The target was the CRISPR-associated endoribonuclease Cas2 from the TACK group.

Target sequence: MQYILVYDVSEDDVRNKLRRLLEDYGAKRIQYSAFTAELEEPQLMEIMQKAERLLRGVNGSLIAIPVCSKDESKRISIGRRMEETTVF

Starting nanobody, numbered sequentially along the chain: EVQLVESGGGLVQAGGSLRLFCAASGFTVSRYYMAWLRQAPGKRREWVALITPSGNTVYADSVKDRFTISRDNAKNTVSLQMNSLKPEDTAIYFCARVSSFPDWLWGQGTQVTVSS

Computed backbone of the complex, before any changes:
């Protein structure tokens, strides 16, 4: 399934690590904070789990918006999203 | 108490422009991913534009360079400037606060009709 992955991360170091994580799964940058990727559900879950670890303790988030490749009866489903937390 | 209300829809000629507004109450728009989606007759709801808490914007390919999402933090509103409108842009447009499913908050929508 095709996804749009959007992030908002204030710390440059964490943002760069998140970008590299997405690229490792074959995601391609389409806009400043946005990537597109063809992913199966297990791959998406792996990405979100790894992203959660990268975002732990920092102000930031990653969301996934599924985009179906067929257009006529297509549904854009709300994707899974890592919880955003700053705890200190 | 948490609410989104869309406005600014209407009938416009192809090639024209229209500006949609989304007023939020009960929460601060700048703390969330905010989005515009649309639903054309007989079609499923599709994503159009998104603005992140930091103010970064993302657009669907079909509207890129024609639509601009923006946010007015003082008025707690999100807006969508739509230029170079085409008949295929005809839809009900919805403002949304992005969250984990099923916790998305939706407005009731505003109709945009583009005549040729």
């Amino acid at each position: 399934m095709q996804y749009i992955l959007v992030y908002d991360v204030s710390e440059d170091d964490v943002r760069n690590k998140l970008r590299r994580l997405l690229e490792d799964y074959g995601a391609k940058r389409i806009q400043y904070s946005a990537f597109t990727a063809e992913l199966e559900e297990p791959q998406l879950m792996e990405i979100m789990q790894k992203a959660e670890r990268l975002l732990r303790g920092v102000n930031g988030s990653l969301i996934a918006i599924p985009v179906c490749s067929k257009d006529e009866s297509k549904r854009i489903s709300i994707g899974r999203r890592m919880e955003e937390t700053t705890v200190f | 108490e948490v609410q989104l209300v869309e406005s600014g829809g209407g009938l416009v000629q192809a090639g024209g422009s229209l500006r949609l507004f989304c007023a939020a109450s009960g929460f601060t728009v700048s703390r969330y991913y905010m989005a515009w989606l649309r639903q054309a007759p007989g079609k499923r709801r599709e994503w159009v534009a998104l603005i992140t808490p930091s103010g970064n914007t993302v657009y669907a390919d079909s509207v890129k360079d024609r639509f601009t999402i923006s946010r007015d933090n003082a008025k707690n509103t999100v807006s969508l400037q739509m230029n170079s409108l085409k008949p295929e842009d005809t839809a009900i447009y919805f403002c949304a606060r992005v969250s984990s499913f099923p916790d998305w908050l939706w407005g009731q929508g505003t109709q945009v009709t583009v005549s040729s």

All structures and binding effects described here were computed, not measured.

The first mutant paired T52R in the nanobody's CDR2 with F101Y in CDR3. T52 had rested against the target's D8, and F101 against its I78. The result was predicted to be a looser binder than the starting design. It had no reliable docked position, so neither substitution could be singled out.

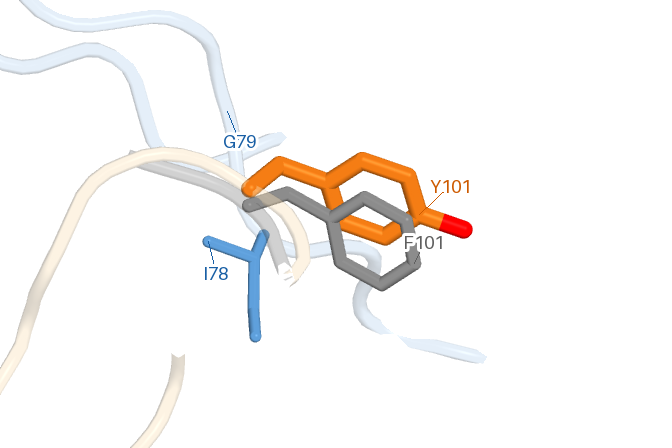
F101Y laid onto the earlier pose near I78 and G79, with the old side chain in gray, the new one in orange and target residues in blue. Here and below, any dashes link polar atoms that lie close in one sampled model; only those that persist from model to model count as bonds in the text.

V58S changed a CDR2 valine that packed against the target's V6, Q31 and A34. With serine there, the binder was expected to bind worse, and the starting design stayed. No convincing complex emerged. A small polar side chain probably covered this largely nonpolar patch less well.

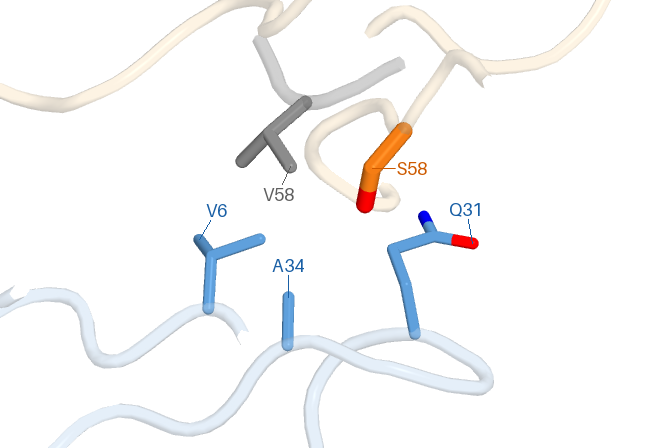
V58S beside the target's V6, Q31 and A34.

S99Q and P102R replaced two CDR3 residues that had no lasting contact with the target. With both, the binder held the target more firmly in the prediction, and this became the working design. The pose shifted, R102 formed a salt bridge with the target's helical E41, and F101 reached the target's A64. Q99 still made no consistent contact. The new charge pair was the likelier source of the gain, though the substitutions were not tested separately.

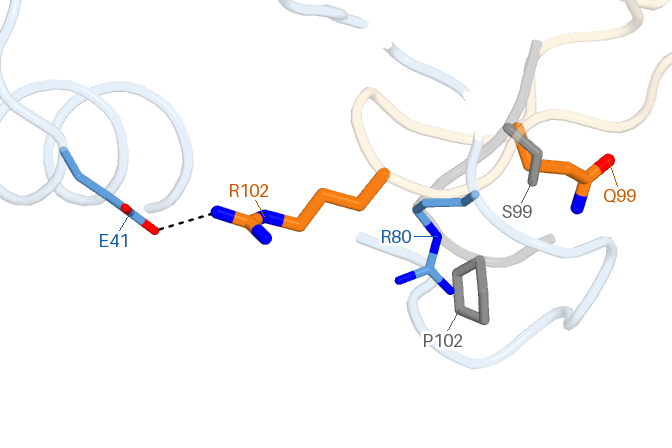
P102R and S99Q, with the old binder laid onto the new pose, near the target's E41 and R80.

Next came T52L and R102D, at the threonine against the target's D8 and the arginine paired with its E41. This mutant was a looser binder than the working design, by computation. L52 packed on the target's V6 and D8, but D102 found no partner, and in the shifted pose the binder's N56 lost its hydrogen bond to the target's S33. Putting a negative charge where a positive one had met glutamate was a plausible cause.

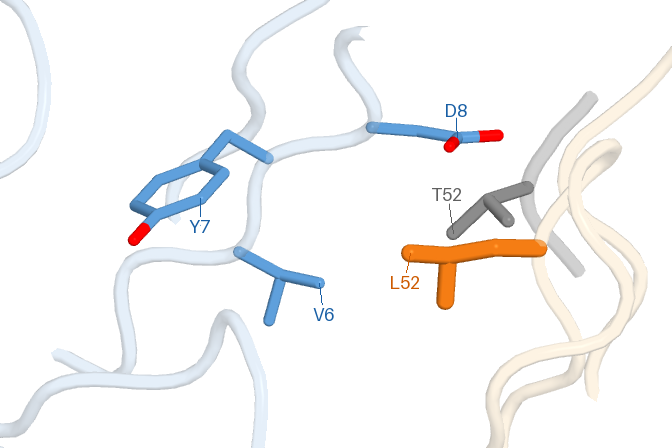
T52L beside the target's V6, Y7 and D8.

W104M swapped out a CDR3 tryptophan that lay against the target's I65 and I78. Once it was made, the binder was predicted to bind better, and it became the working design. M104 kept only the I65 contact, but the pose adjusted so that the binder's L50 also reached I65 and F101 formed a backbone-to-backbone hydrogen bond with the target's A64. The slimmer, flexible methionine may have let the loop settle against that strand.

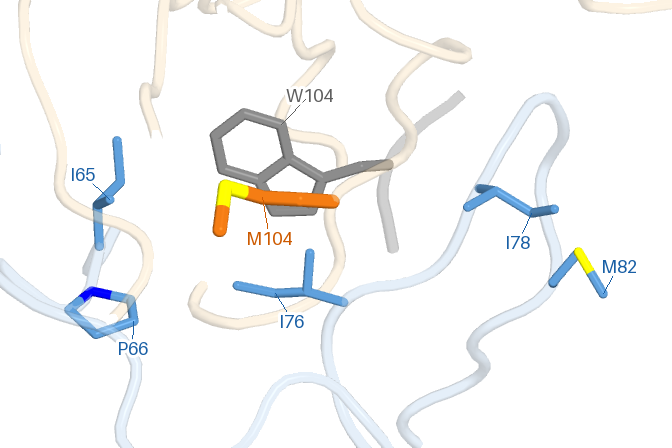
W104M among the target's I65, P66, I76, I78 and M82.

S54Y and M104V altered a CDR2 serine that hydrogen-bonded to the target's D8 and the methionine on its I65. With them, the binder's modelled hold was far weaker, and no dependable pose was found. Tyrosine may have been too large for the serine's place, or valine too short for the methionine's.

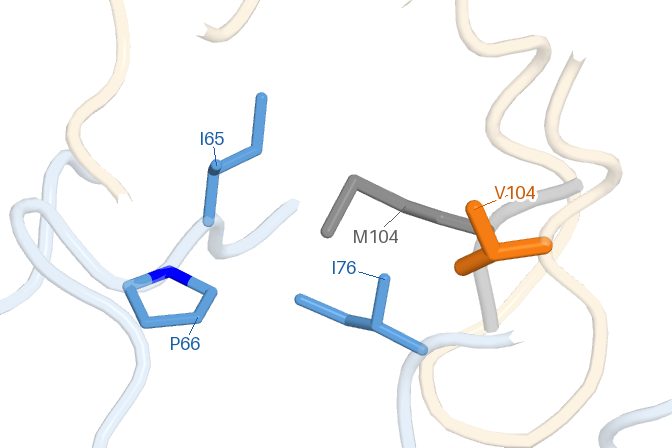
M104V laid onto the earlier pose near the target's I65, P66 and I76.

Y33A and V58E followed. Y33, in CDR1, had packed on the target's V6, D8 and I63 and hydrogen-bonded to S61 and the backbone of D8 and S61, while V58 touched the target's Q31 and A34. The pair gave a far looser predicted binder that did not dock convincingly. Losing a well-connected ring and putting a charge on a nonpolar contact could each have been costly.

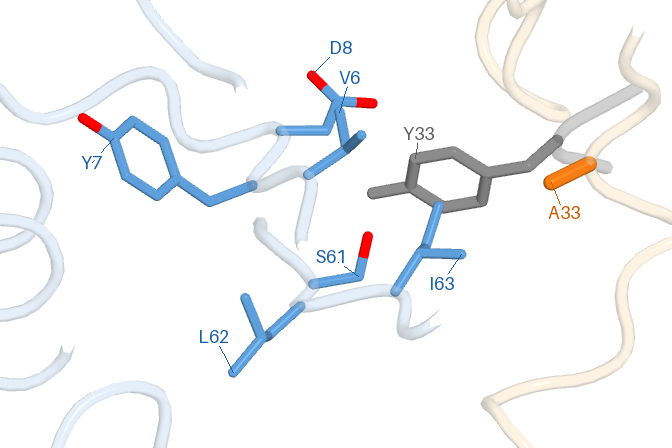
Y33A facing the target's V6, Y7, D8, S61, L62 and I63.

F101Y was then combined with M104W. By now F101 sat against the target's L44, M45, M48 and A64, and M104 against its I65. With this pair, the binder was expected to bind worse. Y101 lacked both the M48 contact and the backbone bond to A64, while W104 again touched I65 and I78. Undoing the earlier gain at 104 could explain this alone, although a hydroxyl may also have suited the greasy pocket poorly.

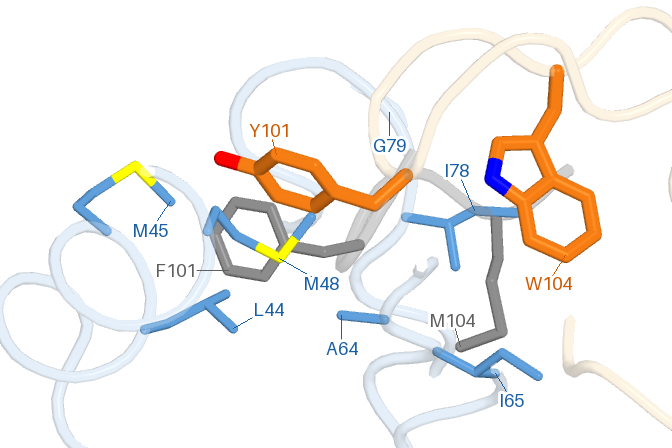
F101Y and M104W near the target's L44, M45, M48, A64, I65 and I78.

R102N and D103N neutralized two CDR3 neighbors, one bridging to the target's E41 and the other resting on its T85. The mutant held the target far less firmly in the model. N102 only grazed the target's F88, N103 had no regular contact, and the binder lost its A64 backbone bond and M104's contact with I65. The salt bridge had perhaps been keeping the whole loop in place.

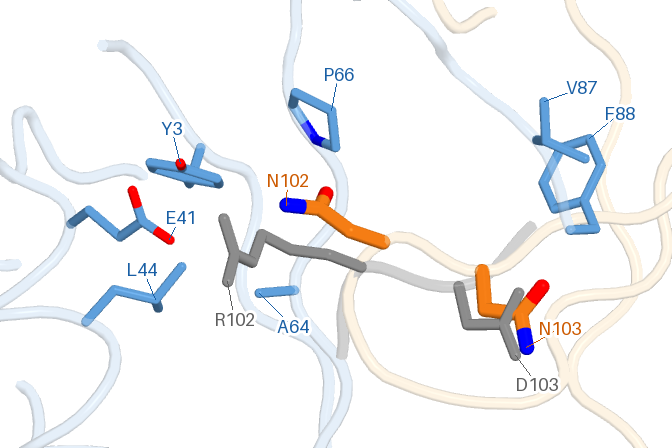
R102N and D103N near the target's Y3, E41, L44, A64 and F88.

S54K and R102G replaced the serine bonded to the target's D8 and the arginine paired with its E41. The resulting binder was predicted to be far looser. K54 kept a backbone hydrogen bond to D8 but made no salt bridge, despite its charge. G102 took over the backbone bond to the target's A64 from F101, which suggested that the loop had slipped once its link to E41 was gone.

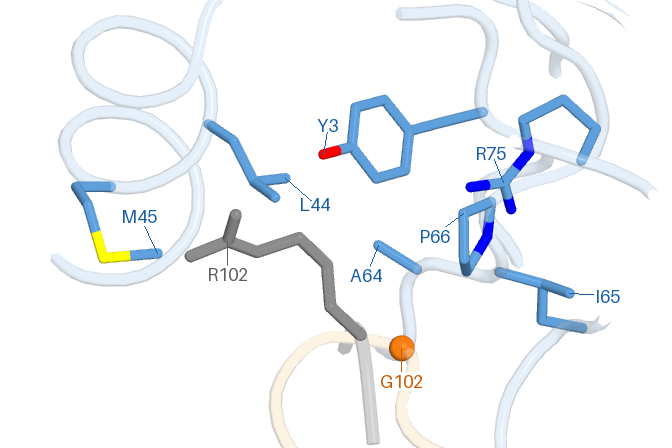
R102G near the target's Y3, L44, M45, A64 and I65.

T52R was next tried alone, at a threonine that now both touched and hydrogen-bonded to the target's D8. With arginine there, the binder was computed to bind far worse. R52 itself was busy, packing on the target's V6, D8 and S33 and bonding to the backbone of Y7, Y32 and S33. But the pose moved, and the binder lost its A64 backbone bond and the contacts of L50 and M104 with I65. Making room for a long side chain apparently cost more elsewhere than it earned locally.

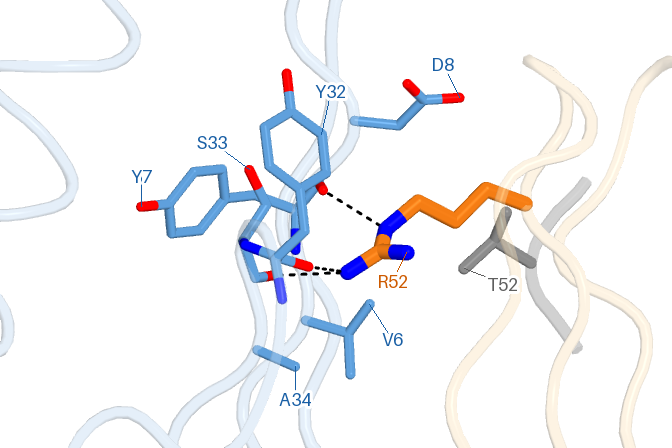
T52R among the target's V6, Y7, D8, Y32, S33 and A34.

F101W and D103N changed the phenylalanine against the target's L44, M45, M48 and A64 and the aspartate on its T85. With these, the binder had a firmer predicted hold, and both were carried into the working design. W101 kept the same four partners and the backbone bond to A64, while N103 made no steady contact. The larger ring may have filled the pocket better, but removing the negative charge could also have helped.

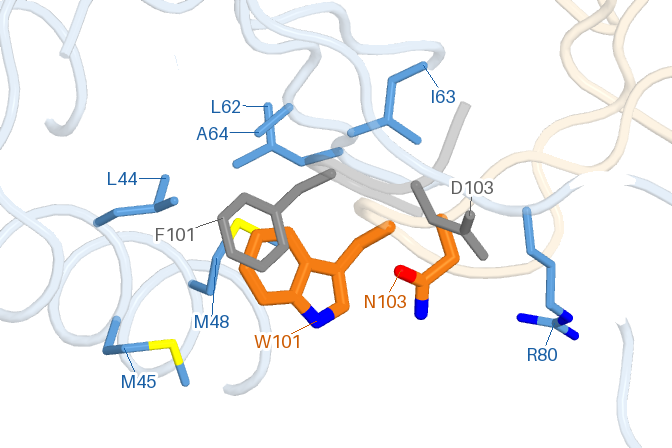
F101W and D103N near the target's L44, M45, M48, A64 and R80.

V98I and R102N involved a CDR3 valine on the target's I63 and the arginine bridging to its E41. This mutant was a far looser binder in the prediction. I98 added a contact with the target's I65, but N102 merely brushed F88, and W101 lost its backbone bond to A64. As in the earlier mutants lacking R102, the missing salt bridge was the main suspect.

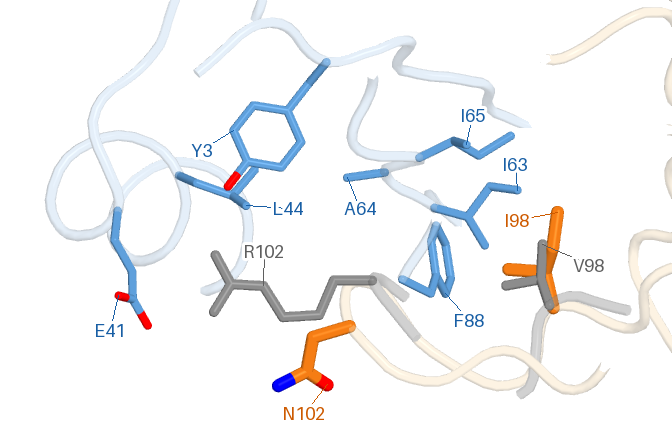
R102N and V98I near the target's E41, I63, A64, I65 and F88.

T52R returned with M104W. T52 had been bonded to the target's D8, and M104 lay on its I65 with a backbone bond to its R80. With both made, the binder was expected to bind far worse, and no trustworthy pose resulted. That fitted the earlier comparisons, which had separately favored threonine and methionine at these positions.

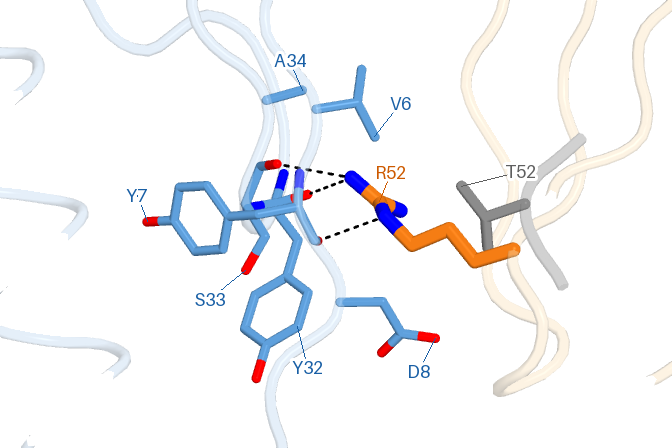
T52R near the target's V6, Y7, D8, Y32, S33 and A34.

L50E changed a CDR2 leucine that only lightly touched the target's V6, I63 and I65. With glutamate, the modelled hold was far weaker, and the binder found no clear docking position. Even a light contact can be sensitive: the charge probably faced three hydrophobic side chains with nothing to pair with.

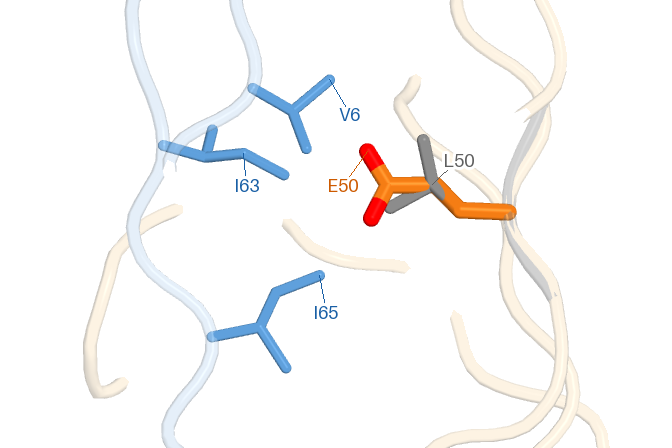
L50E laid onto the earlier pose beside the target's V6, I63 and I65.

Y33F and M104W altered the tyrosine bonded to the target's D8 and S61 and the methionine touching its I65 and R80. The result was predicted to be a looser binder than the working design. F33 kept the ring's packing but lost its hydrogen bonds. W104 lacked the backbone bond to R80, and W101 lost the one to A64. Either substitution could have contributed.

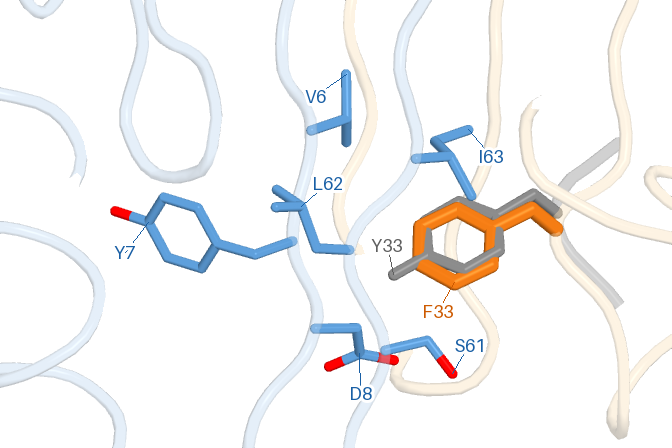
Y33F facing the target's V6, Y7, D8, S61, L62 and I63.

W101Y came with M104W, replacing the tryptophan in the target's L44, M45, M48 and A64 pocket and the methionine on its I65. With these, the binder was computed to bind far worse. Y101 reached only L44 and A64, W104 touched only I65, and neither kept its backbone bond. The loop seemed to have pulled partly out of the pocket.

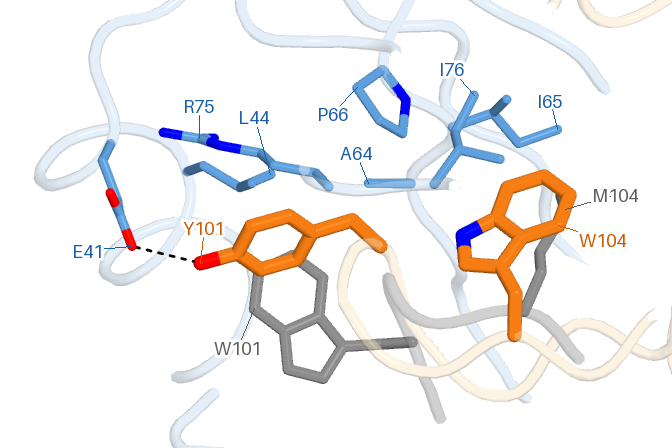
W101Y and M104W, with the old binder laid onto the new pose, near the target's E41, L44, A64 and I65.

Y33F and W101Y changed two aromatic anchors, one bonded to the target's D8 and S61, the other nestled against its L44, M45, M48 and A64. The mutant held the target less firmly in the model. F33 made no hydrogen bonds, Y101 gave up L44 and the A64 backbone bond, and T52 lost its bond to D8. The pair likely removed a hydroxyl where it was useful and added one where it was not.

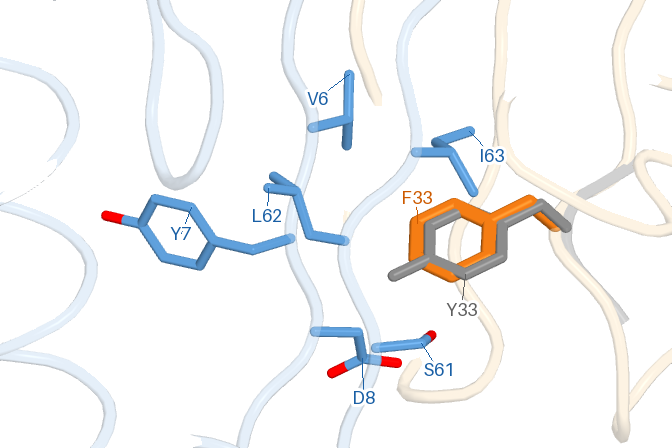
Y33F near the target's V6, Y7, D8, S61, L62 and I63.

Y33F and T52R replaced two residues that both hydrogen-bonded to the target's D8. The predicted binder was far looser. F33 packed without hydrogen bonds, R52 again bonded to the target's backbone at Y7, Y32 and S33, and the shifted pose broke W101's bond to A64. The arginine may have accounted for much of this, given its effect alone.

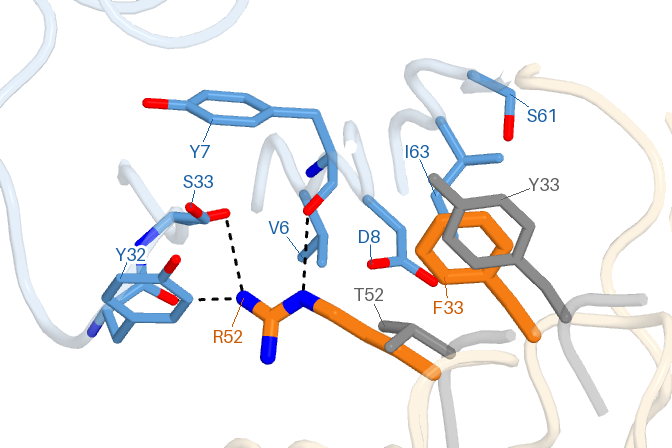
Y33F and T52R near the target's V6, Y7, D8, Y32, S33, S61 and I63.

The best design overall carried S99Q, F101W, P102R, D103N and W104M, all in CDR3. It was predicted to bind far better than the start, with moderate confidence in the modelled interface.

Final sequence: EVQLVESGGGLVQAGGSLRLFCAASGFTVSRYYMAWLRQAPGKRREWVALITPSGNTVYADSVKDRFTISRDNAKNTVSLQMNSLKPEDTAIYFCARVQSWRNMLWGQGTQVTVSS

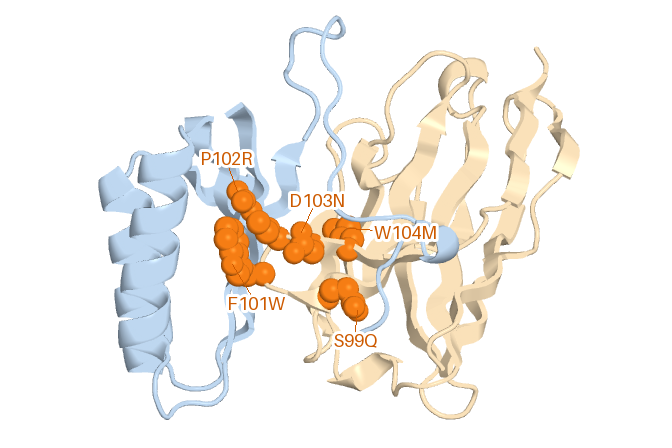
The final complex, with the target in pale blue, the binder in pale orange and the side chains that differ from the start as orange spheres.

The predictions favored a binder whose CDR3 sat snugly along the target's strand at A64 and I65. That meant a large hydrophobic ring at 101 against the target's L44, M45, M48 and A64, with tryptophan in the best design, an arginine at 102 to pair with the target's E41, and a flexible methionine at 104 on its I65. The backbone bond from 101 to A64 was a useful sign of this fit, since it vanished in many mutants predicted to be weaker.

Around the target's D8 and S61, the models preferred hydrogen bonds from the binder's Y33 and the small T52 and S54. Over the target's V6, A34, I63 and I65, they preferred nonpolar side chains such as the binder's L50 and V58. They disfavored arginine at 52, glutamate at 50, serine at 58 and tryptophan at 104. Every mutant that replaced Y33, S54 or R102, or put tyrosine at 101, was also predicted to be weaker, though each of those changes came paired with another.